User: The target is a DUF1330 domain-containing protein from Acinetobacter.

Target sequence: MSAYVIFICKKLNSKVHFDQYNRLARAASKGFEIKPLAFYGQAVALEQIETEGVAILEFPNLEQAQAWYQSDAYQEAKKQRDLAGDYMVLITEGLNIPS

Starting nanobody, numbered sequentially along the chain: EVQLVESGGGLVQPGGSLRLSCAASGFNSSFSAFSWVRQAPGKGLEWIGRIFFSGNTNYNPSLKSLVTISRDNSKNTLYLQMNSLRAEDTATYYCARVAPWGSGGGDDIGDDYDYWGQGTTVTVSS

Predicted structure:
Amino acid sequence: MSAYVIFICKKLNSKVHFDQYNRLARAASKGFEIKPLAFYGQAVALEQIETEGVAILEFPNLEQAQAWYQSDAYQEAKKQRDLAGDYMVLITEGLNIPS
Amino acid sequence: EVQLVESGGGLVQPGGSLRLSCAASGFNSSFSAFSWVRQAPGKGLEWIGRIFFSGNTNYNPSLKSLVTISRDNSKNTLYLQMNSLRAEDTATYYCARVAPWGSGGGDDIGDDYDYWGQGTTVTVSS
């Protein structure tokens, strides 16, 4: 059952730290099976949401998404993301769709 | 639809300068990083440099003295300024959008990018 990590950037405060985050996050993604479904494309805010950008990453299952998030490499990248902007981040399980 | 369109190529004399443009459409380029890449006739792809979200740049060491990459986010446009051009700089020049982290791309130039422009040709000749 696929899992999805949803990043909602409410406000980007530092472009330099965002560059650092992306470099470190790219390194942290190696060894995980990740499929980007949305990556800071055009976003339309419809109801009482503030966002400057949205990313959605698909993982094979919830366990893999949690393992990636909790990895030392990703947690190092997250220190830069915390400096880069105000984010809301969650993991959600997808529908149980037989492949 | 995501599109990257290069322009500004043409014939230039040795020692001359040229500025190439890459017009982006169909996405907000402010959240993207880009590279310029070239291919001389009969040769493989050669990475020129990359411009990041912040405007910081990273260049191929062999070309760093000859090129400058910049961006104008208000126009969704990237630029490649080339100076002191030589005959070996004759090539088709491409702009390419850096693929999202996690897309499974390797270190190969072709694997790092999800969209490419059609290219613009620069000929350096007397």
């Amino acid at each position: 059952m696929s899992a999805y990590v949803i990043f909602i950037c409410k406000k980007l405060n530092s472009k330099v730290h965002f560059d650092q985050y992306n470099r470190l996050a790219r390194a942290a993604s190696k060894g995980f099976e990740i499929k980007p479904l949305a990556f800071y494309g055009q976003a339309v805010a419809l109801e009482q949401i503030e966002t400057e950008g949205v990313a959605i990453l698909e993982f094979p299952n919830l366990e893999q998404a949690q393992a990636w998030y909790q990895s030392d490499a990703y947690q190092e990248a997250k220190k830069q993301r915390d400096l880069a902007g105000d984010y809301m981040v969650l993991i959600t399980e997808g529908l149980n769709i037989p492949s | 639809e995501v599109q990257l369109v290069e322009s500004g190529g043409g014939l230039v004399q040795p020692g001359g300068s040229l500025r190439l443009s890459c017009a982006a459409s169909g996405f907000n380029s402010s959240f993207s990083a880009f590279s310029w890449v070239r291919q001389a006739p009969g040769k493989g792809l050669e990475w020129i440099g990359r411009i990041f979200f912040s405007g910081n740049t990273n260049y191929n060491p062999s070309l760093k003295s000859l090129v400058t990459i910049s961006r104008d986010n208000s126009k969704n446009t990237l630029y490649l300024q080339m100076n002191s051009l030589r005959a070996e700089d004759t090539a088709t020049y491409y702009c390419a959008r850096v693929a999202p982290w996690g897309s499974g791309g390797g270190d190969d130039i072709g694997d790092d990018y999800d969209y490419w422009g059609q290219g613009t040709t620069v000929t350096v000749s007397s």

All structures and outcomes here are computed predictions, untested by experiment.

Is the binder mutation D107S predicted to compromise binding relative to the start?

Advisor: No, it is predicted to match it. D107 in CDR3 only grazes target K30, and serine makes no lasting contact. The opposite charges apparently contribute little at this edge of the interface. The starting sequence remains the working design.

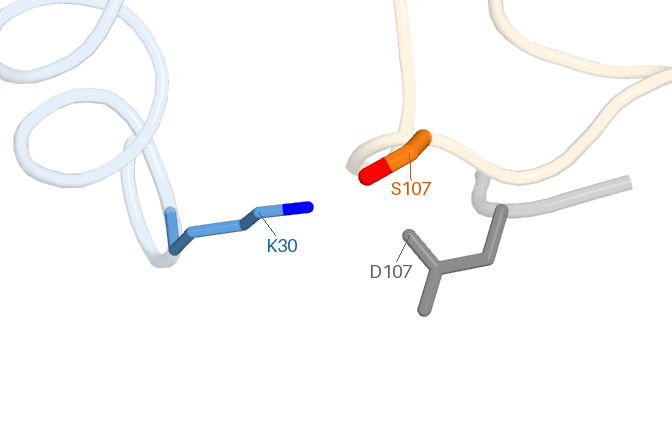
D107S near target K30, with the old side chain gray, the new one orange and the target residue blue. Each close-up shows one of several predicted models, with close polar atoms joined by dashes; the description keeps to bonds found in a majority of the models.

User: Consider G102I. Should it raise, lower or preserve binding?

Advisor: It lowers predicted binding, so glycine stays. G102 in CDR3 brushes target S29, I34, K35 and P36, whereas the isoleucine candidate cannot be placed reliably. The loop may lack room for a branched side chain here, or need glycine's backbone flexibility.

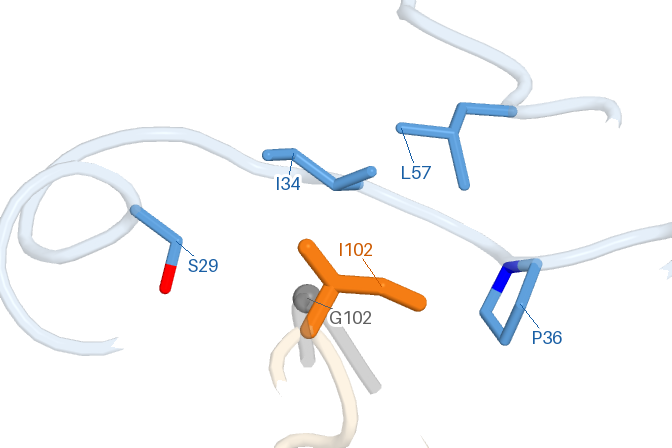
G102I beside target S29, I34, P36 and L57.

User: How does a candidate with F53E and A99D fare against the working design?

Advisor: It fares far worse in the prediction and is dropped. F53 in CDR2 rests against target F18 and D19, with a backbone hydrogen bond to D19, while A99 in CDR3 makes one to target R26. With both mutations, no dependable pose emerges. Glutamate could sacrifice nonpolar packing and repel D19, but its effect cannot be separated from that of A99D.

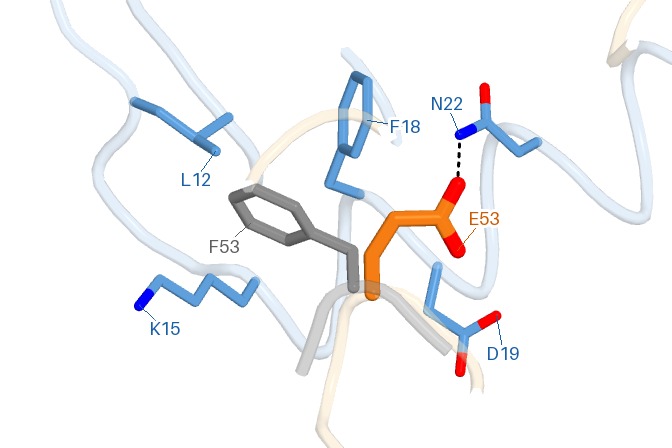
F53E among target L12, K15, F18, D19 and N22.

User: If the binder carried F31E, would its binding get stronger?

Advisor: No, it is predicted to weaken sharply. F31 in CDR1 nestles among target L12, F18, Y40 and E52, and the glutamate candidate has no convincing placement. A carboxylate probably suits this largely hydrophobic patch poorly, especially beside the acidic target E52. F31 is kept.

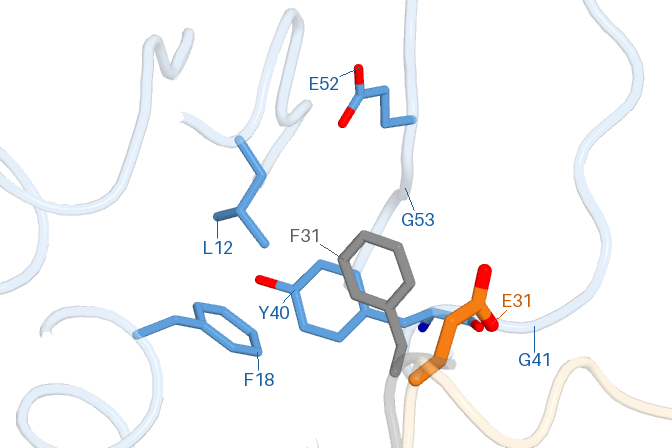
F31E laid onto the earlier design's pose, near target L12, F18, Y40 and E52.

User: Report the expected outcome of W101V.

Advisor: Binding is likely comparable to the working design, which keeps W101. This CDR3 tryptophan contacts target F7, Y21, N22, A25, R26, F39, L57 and W68, and hydrogen bonds to N22. Valine instead meets target S29, I34 and P36. Meanwhile, binder V98 gains packing against target R26, and binder G104 gains a backbone hydrogen bond to it. These new loop contacts may compensate for the missing ring.

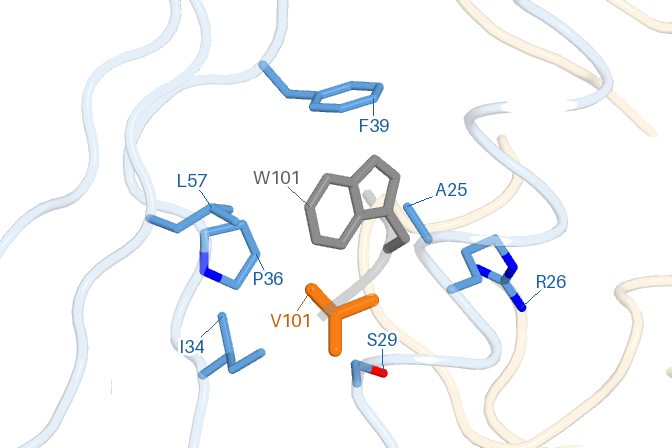
W101V with target A25, R26, S29, I34, P36, F39 and L57.

User: Does F52Y compromise binding?

Advisor: No, it is a predicted improvement and enters the working design. Both rings at this CDR2 position lie against target D19. Tyrosine's hydroxyl may suit the polar surroundings, but the unchanged contact does not explain the gain.

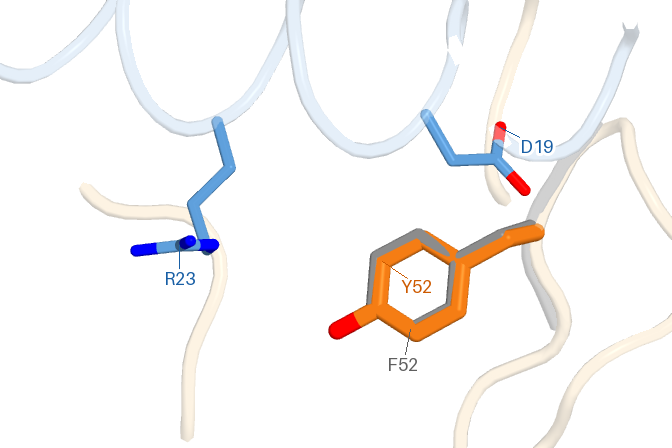
F52Y beside target D19 and R23.

User: Consider A99P. Does it raise, lower or preserve binding?

Advisor: It preserves modelled binding, and A99 stays. The backbone hydrogen bond to target R26 persists with proline. Since that contact needs no particular side chain, the result suggests that CDR3 tolerates proline's rigidity here without benefiting from it.

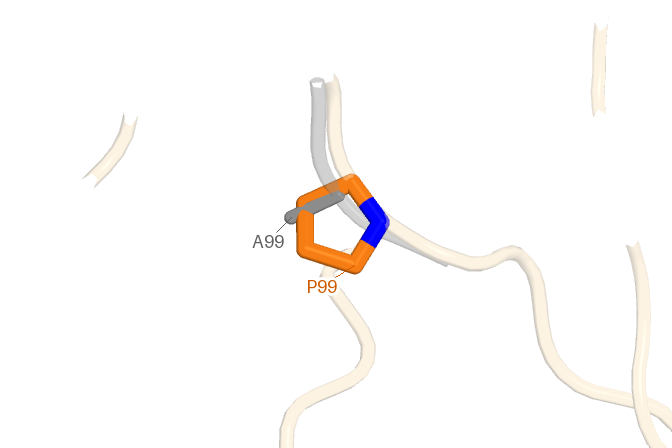
A99P, with no target residue close enough to be drawn.

User: Briefly, how does F53Y compare with the working design?

Advisor: It is predicted to fare worse, so F53 remains. Either ring sits against target L12, K15 and F18, and the backbone hydrogen bond to target D19 survives. The contacts do not account for the decline, though a hydroxyl may be costly to shield from water in this fairly nonpolar spot.

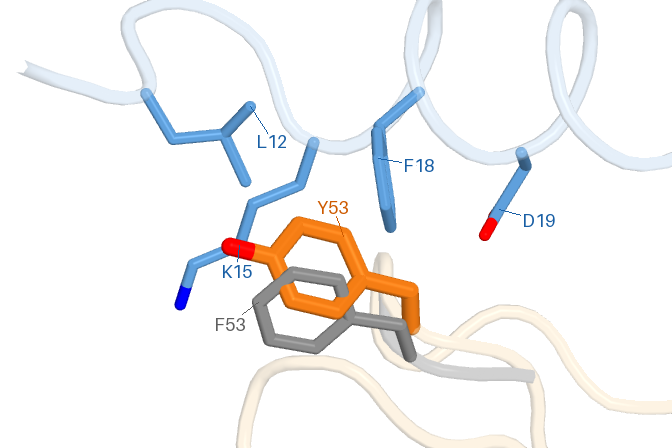
F53Y among target L12, K15, F18 and D19.

User: Would binding get stronger with S30I and S54M together?

Advisor: No, it is expected to weaken greatly, and neither is kept. S30 in CDR1 has no consistent contact, but S54 in CDR2 fits against target K15 and V16 and hydrogen bonds to target D19 through both backbone and side chain. The candidate has no reliable pose. Replacing that small hydroxyl-bearing residue with methionine is a plausible cause, although S30I could contribute.

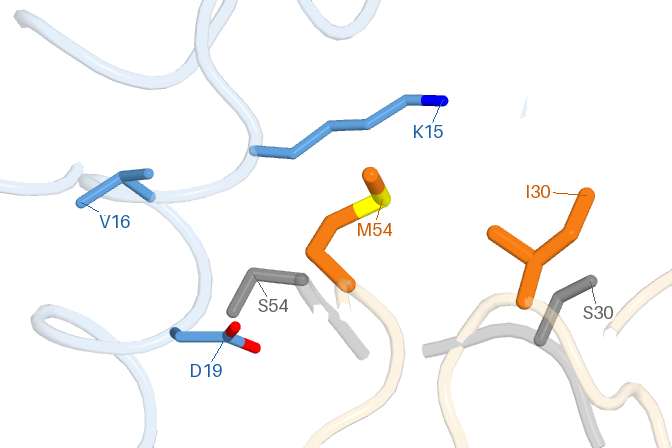
S54M and S30I with target K15, V16 and D19.

User: What is the expected outcome of S32Y, Y52F and F53M combined?

Advisor: Binding is likely improved, and this becomes the working design. S32 in CDR1 has no stable contact, whereas Y32 reaches target F39, which binder W101 stops touching. F52 still meets target D19. M53 retains the packing against target L12, K15 and F18 and the backbone hydrogen bond to D19. The new aromatic contact and methionine's adaptable nonpolar chain may both help, but no single mutation can take the credit.

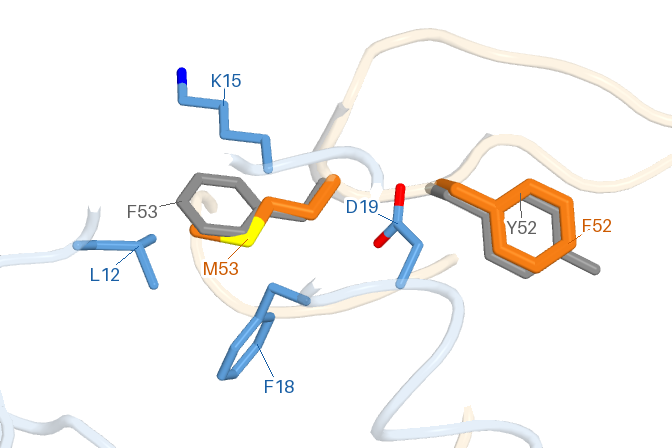
F53M and Y52F with target L12, K15, F18 and D19.

User: Do F52R, M53I and G106W together compromise binding?

Advisor: Yes, predicted binding falls, and the candidate is set aside. R52 trades packing against target D19 for a position near the like-charged target R23. I53 meets target F18, D19 and N22, but loses L12, K15 and the backbone hydrogen bond. In CDR3, G106 skims target R26 and K30, while W106 finds no lasting partner.

The pose also shifts. Binder N28 gains hydrogen bonds to the backbones of target Y40 and E52, and binder F31 reaches target C9. However, binder S54, A99 and W101 lose contacts with target K15, R26 and Y21, respectively. Charge repulsion may contribute, alongside these losses.

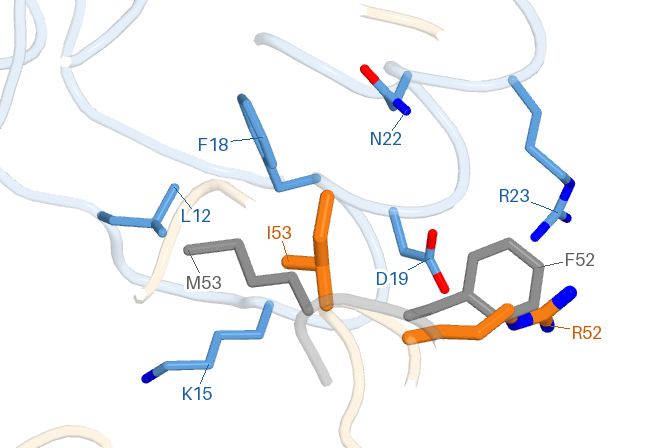
M53I and F52R near target F18, D19, N22 and R23.

User: Consider N28H with F31T. Is binding raised, lowered or preserved?

Advisor: Computed binding is greatly lowered, so both are discarded. In the working design's CDR1, N28 hydrogen bonds to the backbone of target Y40, and F31 covers target L12, F18 and Y40. The candidate cannot be positioned with confidence. Together with F31E, this suggests that the ring matters, though N28H may add its own penalty.

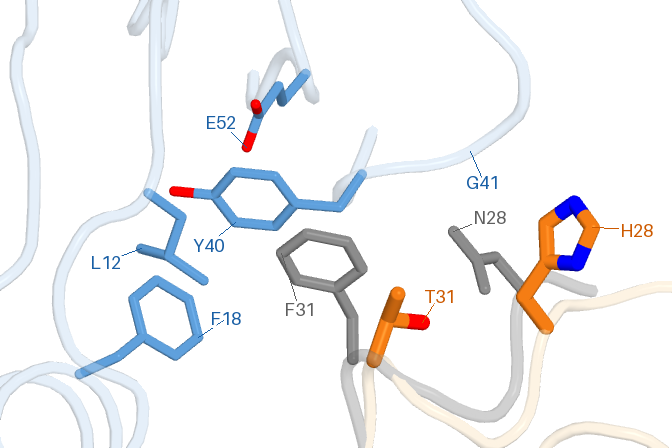
F31T and N28H laid onto the earlier design's pose, near target L12, F18, Y40, G41 and E52.

User: How does a candidate with S54L, P100M and G102Y fare?

Advisor: Far worse, by prediction, leaving the working design unchanged. The mutations replace the serine that bonds to target D19, the CDR3 proline resting against target P36 and F39, and the glycine beside target S29 and I34. No trustworthy pose results. Crowding or an altered loop shape could be responsible, but the individual effects are unresolved.

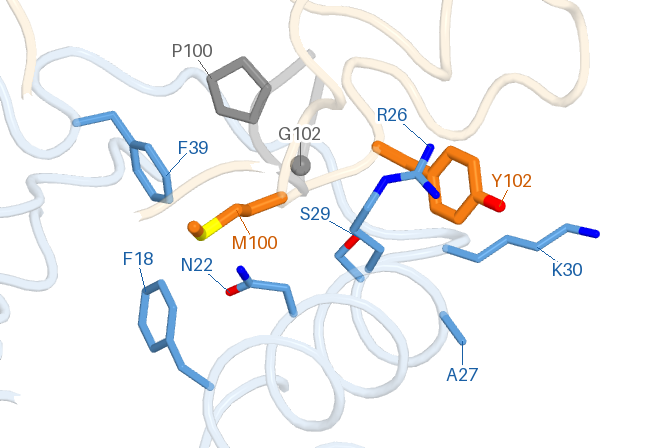
P100M and G102Y with target residues including N22, R26, S29 and F39.

User: If the binder carried S30E and F52K, would binding get stronger?

Advisor: Yes, it is predicted to strengthen, and both join the working design. Where S30 has no steady partner, E30 lies against target K15 and forms a salt bridge with it. K52 keeps the contact with target D19.

The pose shifts, so that binder N28 hydrogen bonds to the backbones of target Y40 and E52, and binder F31 reaches target C9. Binder M53 leaves target L12 and K15, and binder A99 loses its bond to target R26. Complementary charges plausibly help, though neither mutation is tested alone.

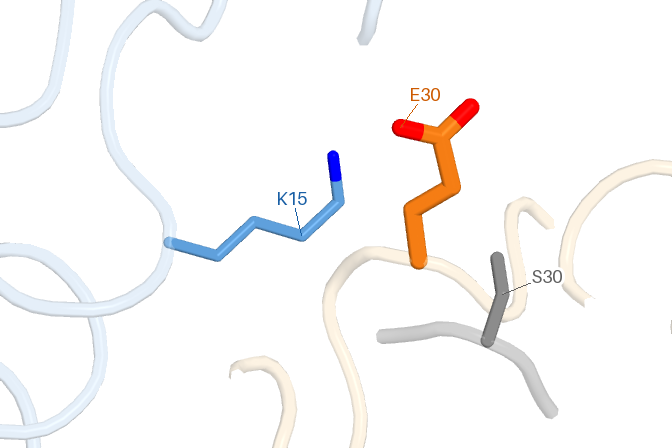
S30E beside target K15.

User: Report the expected outcome of S54R.

Advisor: Binding is likely severely impaired, so S54 stays. Serine tucks against target K15 and V16 while hydrogen bonding to target D19, and the arginine candidate has no credible pose. Although arginine could attract D19, small size and hydrogen bond geometry seem to matter more. That reading also fits the candidates containing S54M and S54L.

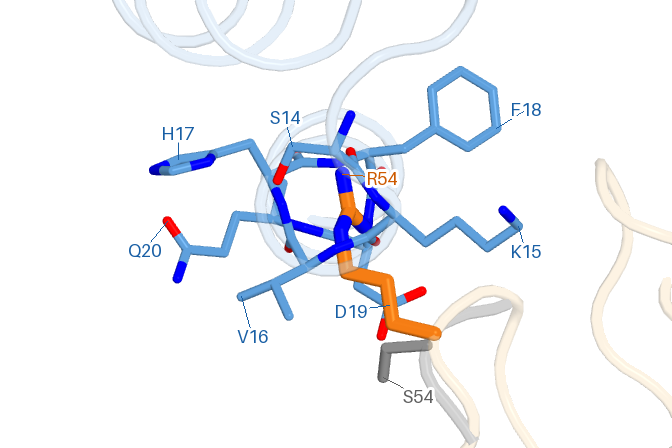
S54R laid onto the earlier design's pose, beside target S14 through Q20.

User: Do G26H, S103D and D112E together compromise binding?

Advisor: Yes, predicted binding drops steeply, and none is adopted. G26 in CDR1 lightly touches target G41 and Q42, while histidine makes no stable contact. In CDR3, D103 turns serine's glancing contact with target R26 into a salt bridge, and position 112 has no regular partner either way. Elsewhere, binder M53 and W101 lose packing against target N22, and W101 loses its backbone hydrogen bond to R26. The new salt bridge apparently cannot offset the accompanying changes.

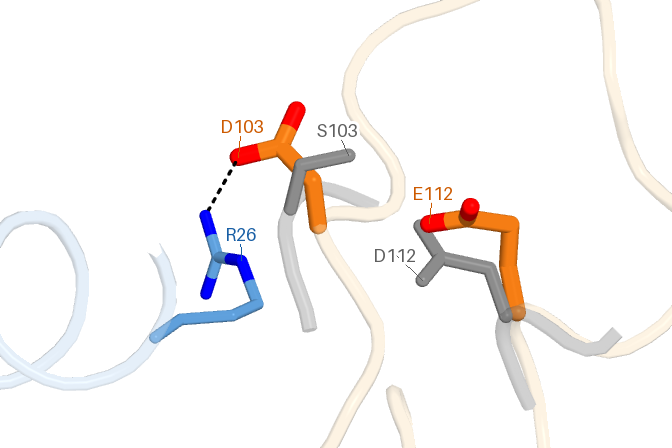
S103D and D112E with target R26.

User: Consider G26A with Y32V. Do they raise, lower or preserve binding?

Advisor: They lower predicted binding greatly and are not kept. A26 loses glycine's faint contacts with target G41 and Q42. Y32 both leans on target F39 and hydrogen bonds to its backbone, whereas valine does neither. Binder M53 also loses contact with target N22. Losing tyrosine's reach and hydroxyl is a reasonable explanation, but both candidates that replace G26 do badly, so the glycine may matter too.

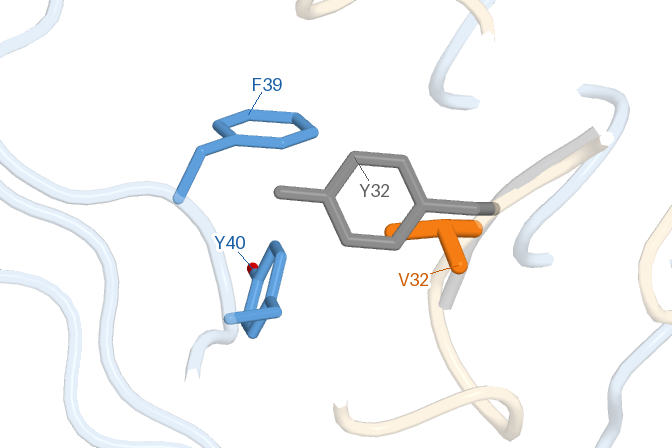
Y32V beside target F39 and Y40.

User: Which design ranks best overall?

Advisor: The working design carrying S30E, S32Y, F52K and F53M, which ranks far above the start and has a confidently predicted interface.

Its sequence: EVQLVESGGGLVQPGGSLRLSCAASGFNSEFYAFSWVRQAPGKGLEWIGRIKMSGNTNYNPSLKSLVTISRDNSKNTLYLQMNSLRAEDTATYYCARVAPWGSGGGDDIGDDYDYWGQGTTVTVSS

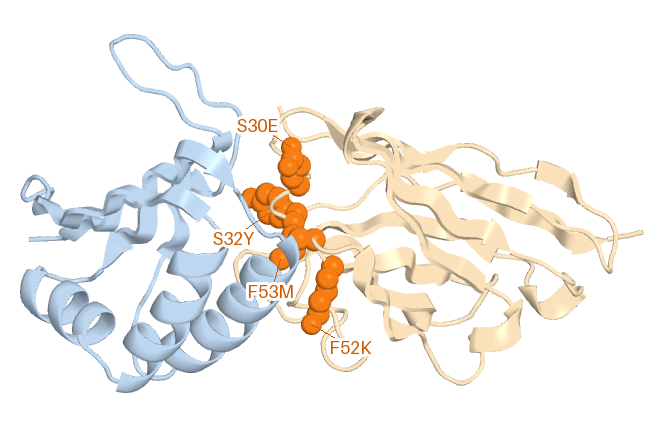
The whole final complex, with the target pale blue, the binder pale orange and side chains that differ from the start as orange spheres.

User: What does this target want from a binder?

Advisor: The predictions most clearly favor an aromatic F31 against target L12, F18 and Y40, and a small, hydrogen bonding S54 at target D19. Binder position 53 suits phenylalanine or methionine beside target F18. Combined mutations also support Y32 against target F39, E30 opposite target K15 and K52 beside target D19, while tyrosine at binder position 52 helps on its own. Binder N28 adds hydrogen bonds to the target backbone.

In CDR3, P100 meets target P36 and F39, and W101 covers a broad patch including target A25, L57 and W68, although valine is tolerated there in the starting design.

The predictions argue against an acidic residue at binder position 31, tyrosine at 53, and bulk at 54 or 102, and less directly against replacing G26. They favor adding charge pairs where the interface can keep its main packing and hydrogen bonds.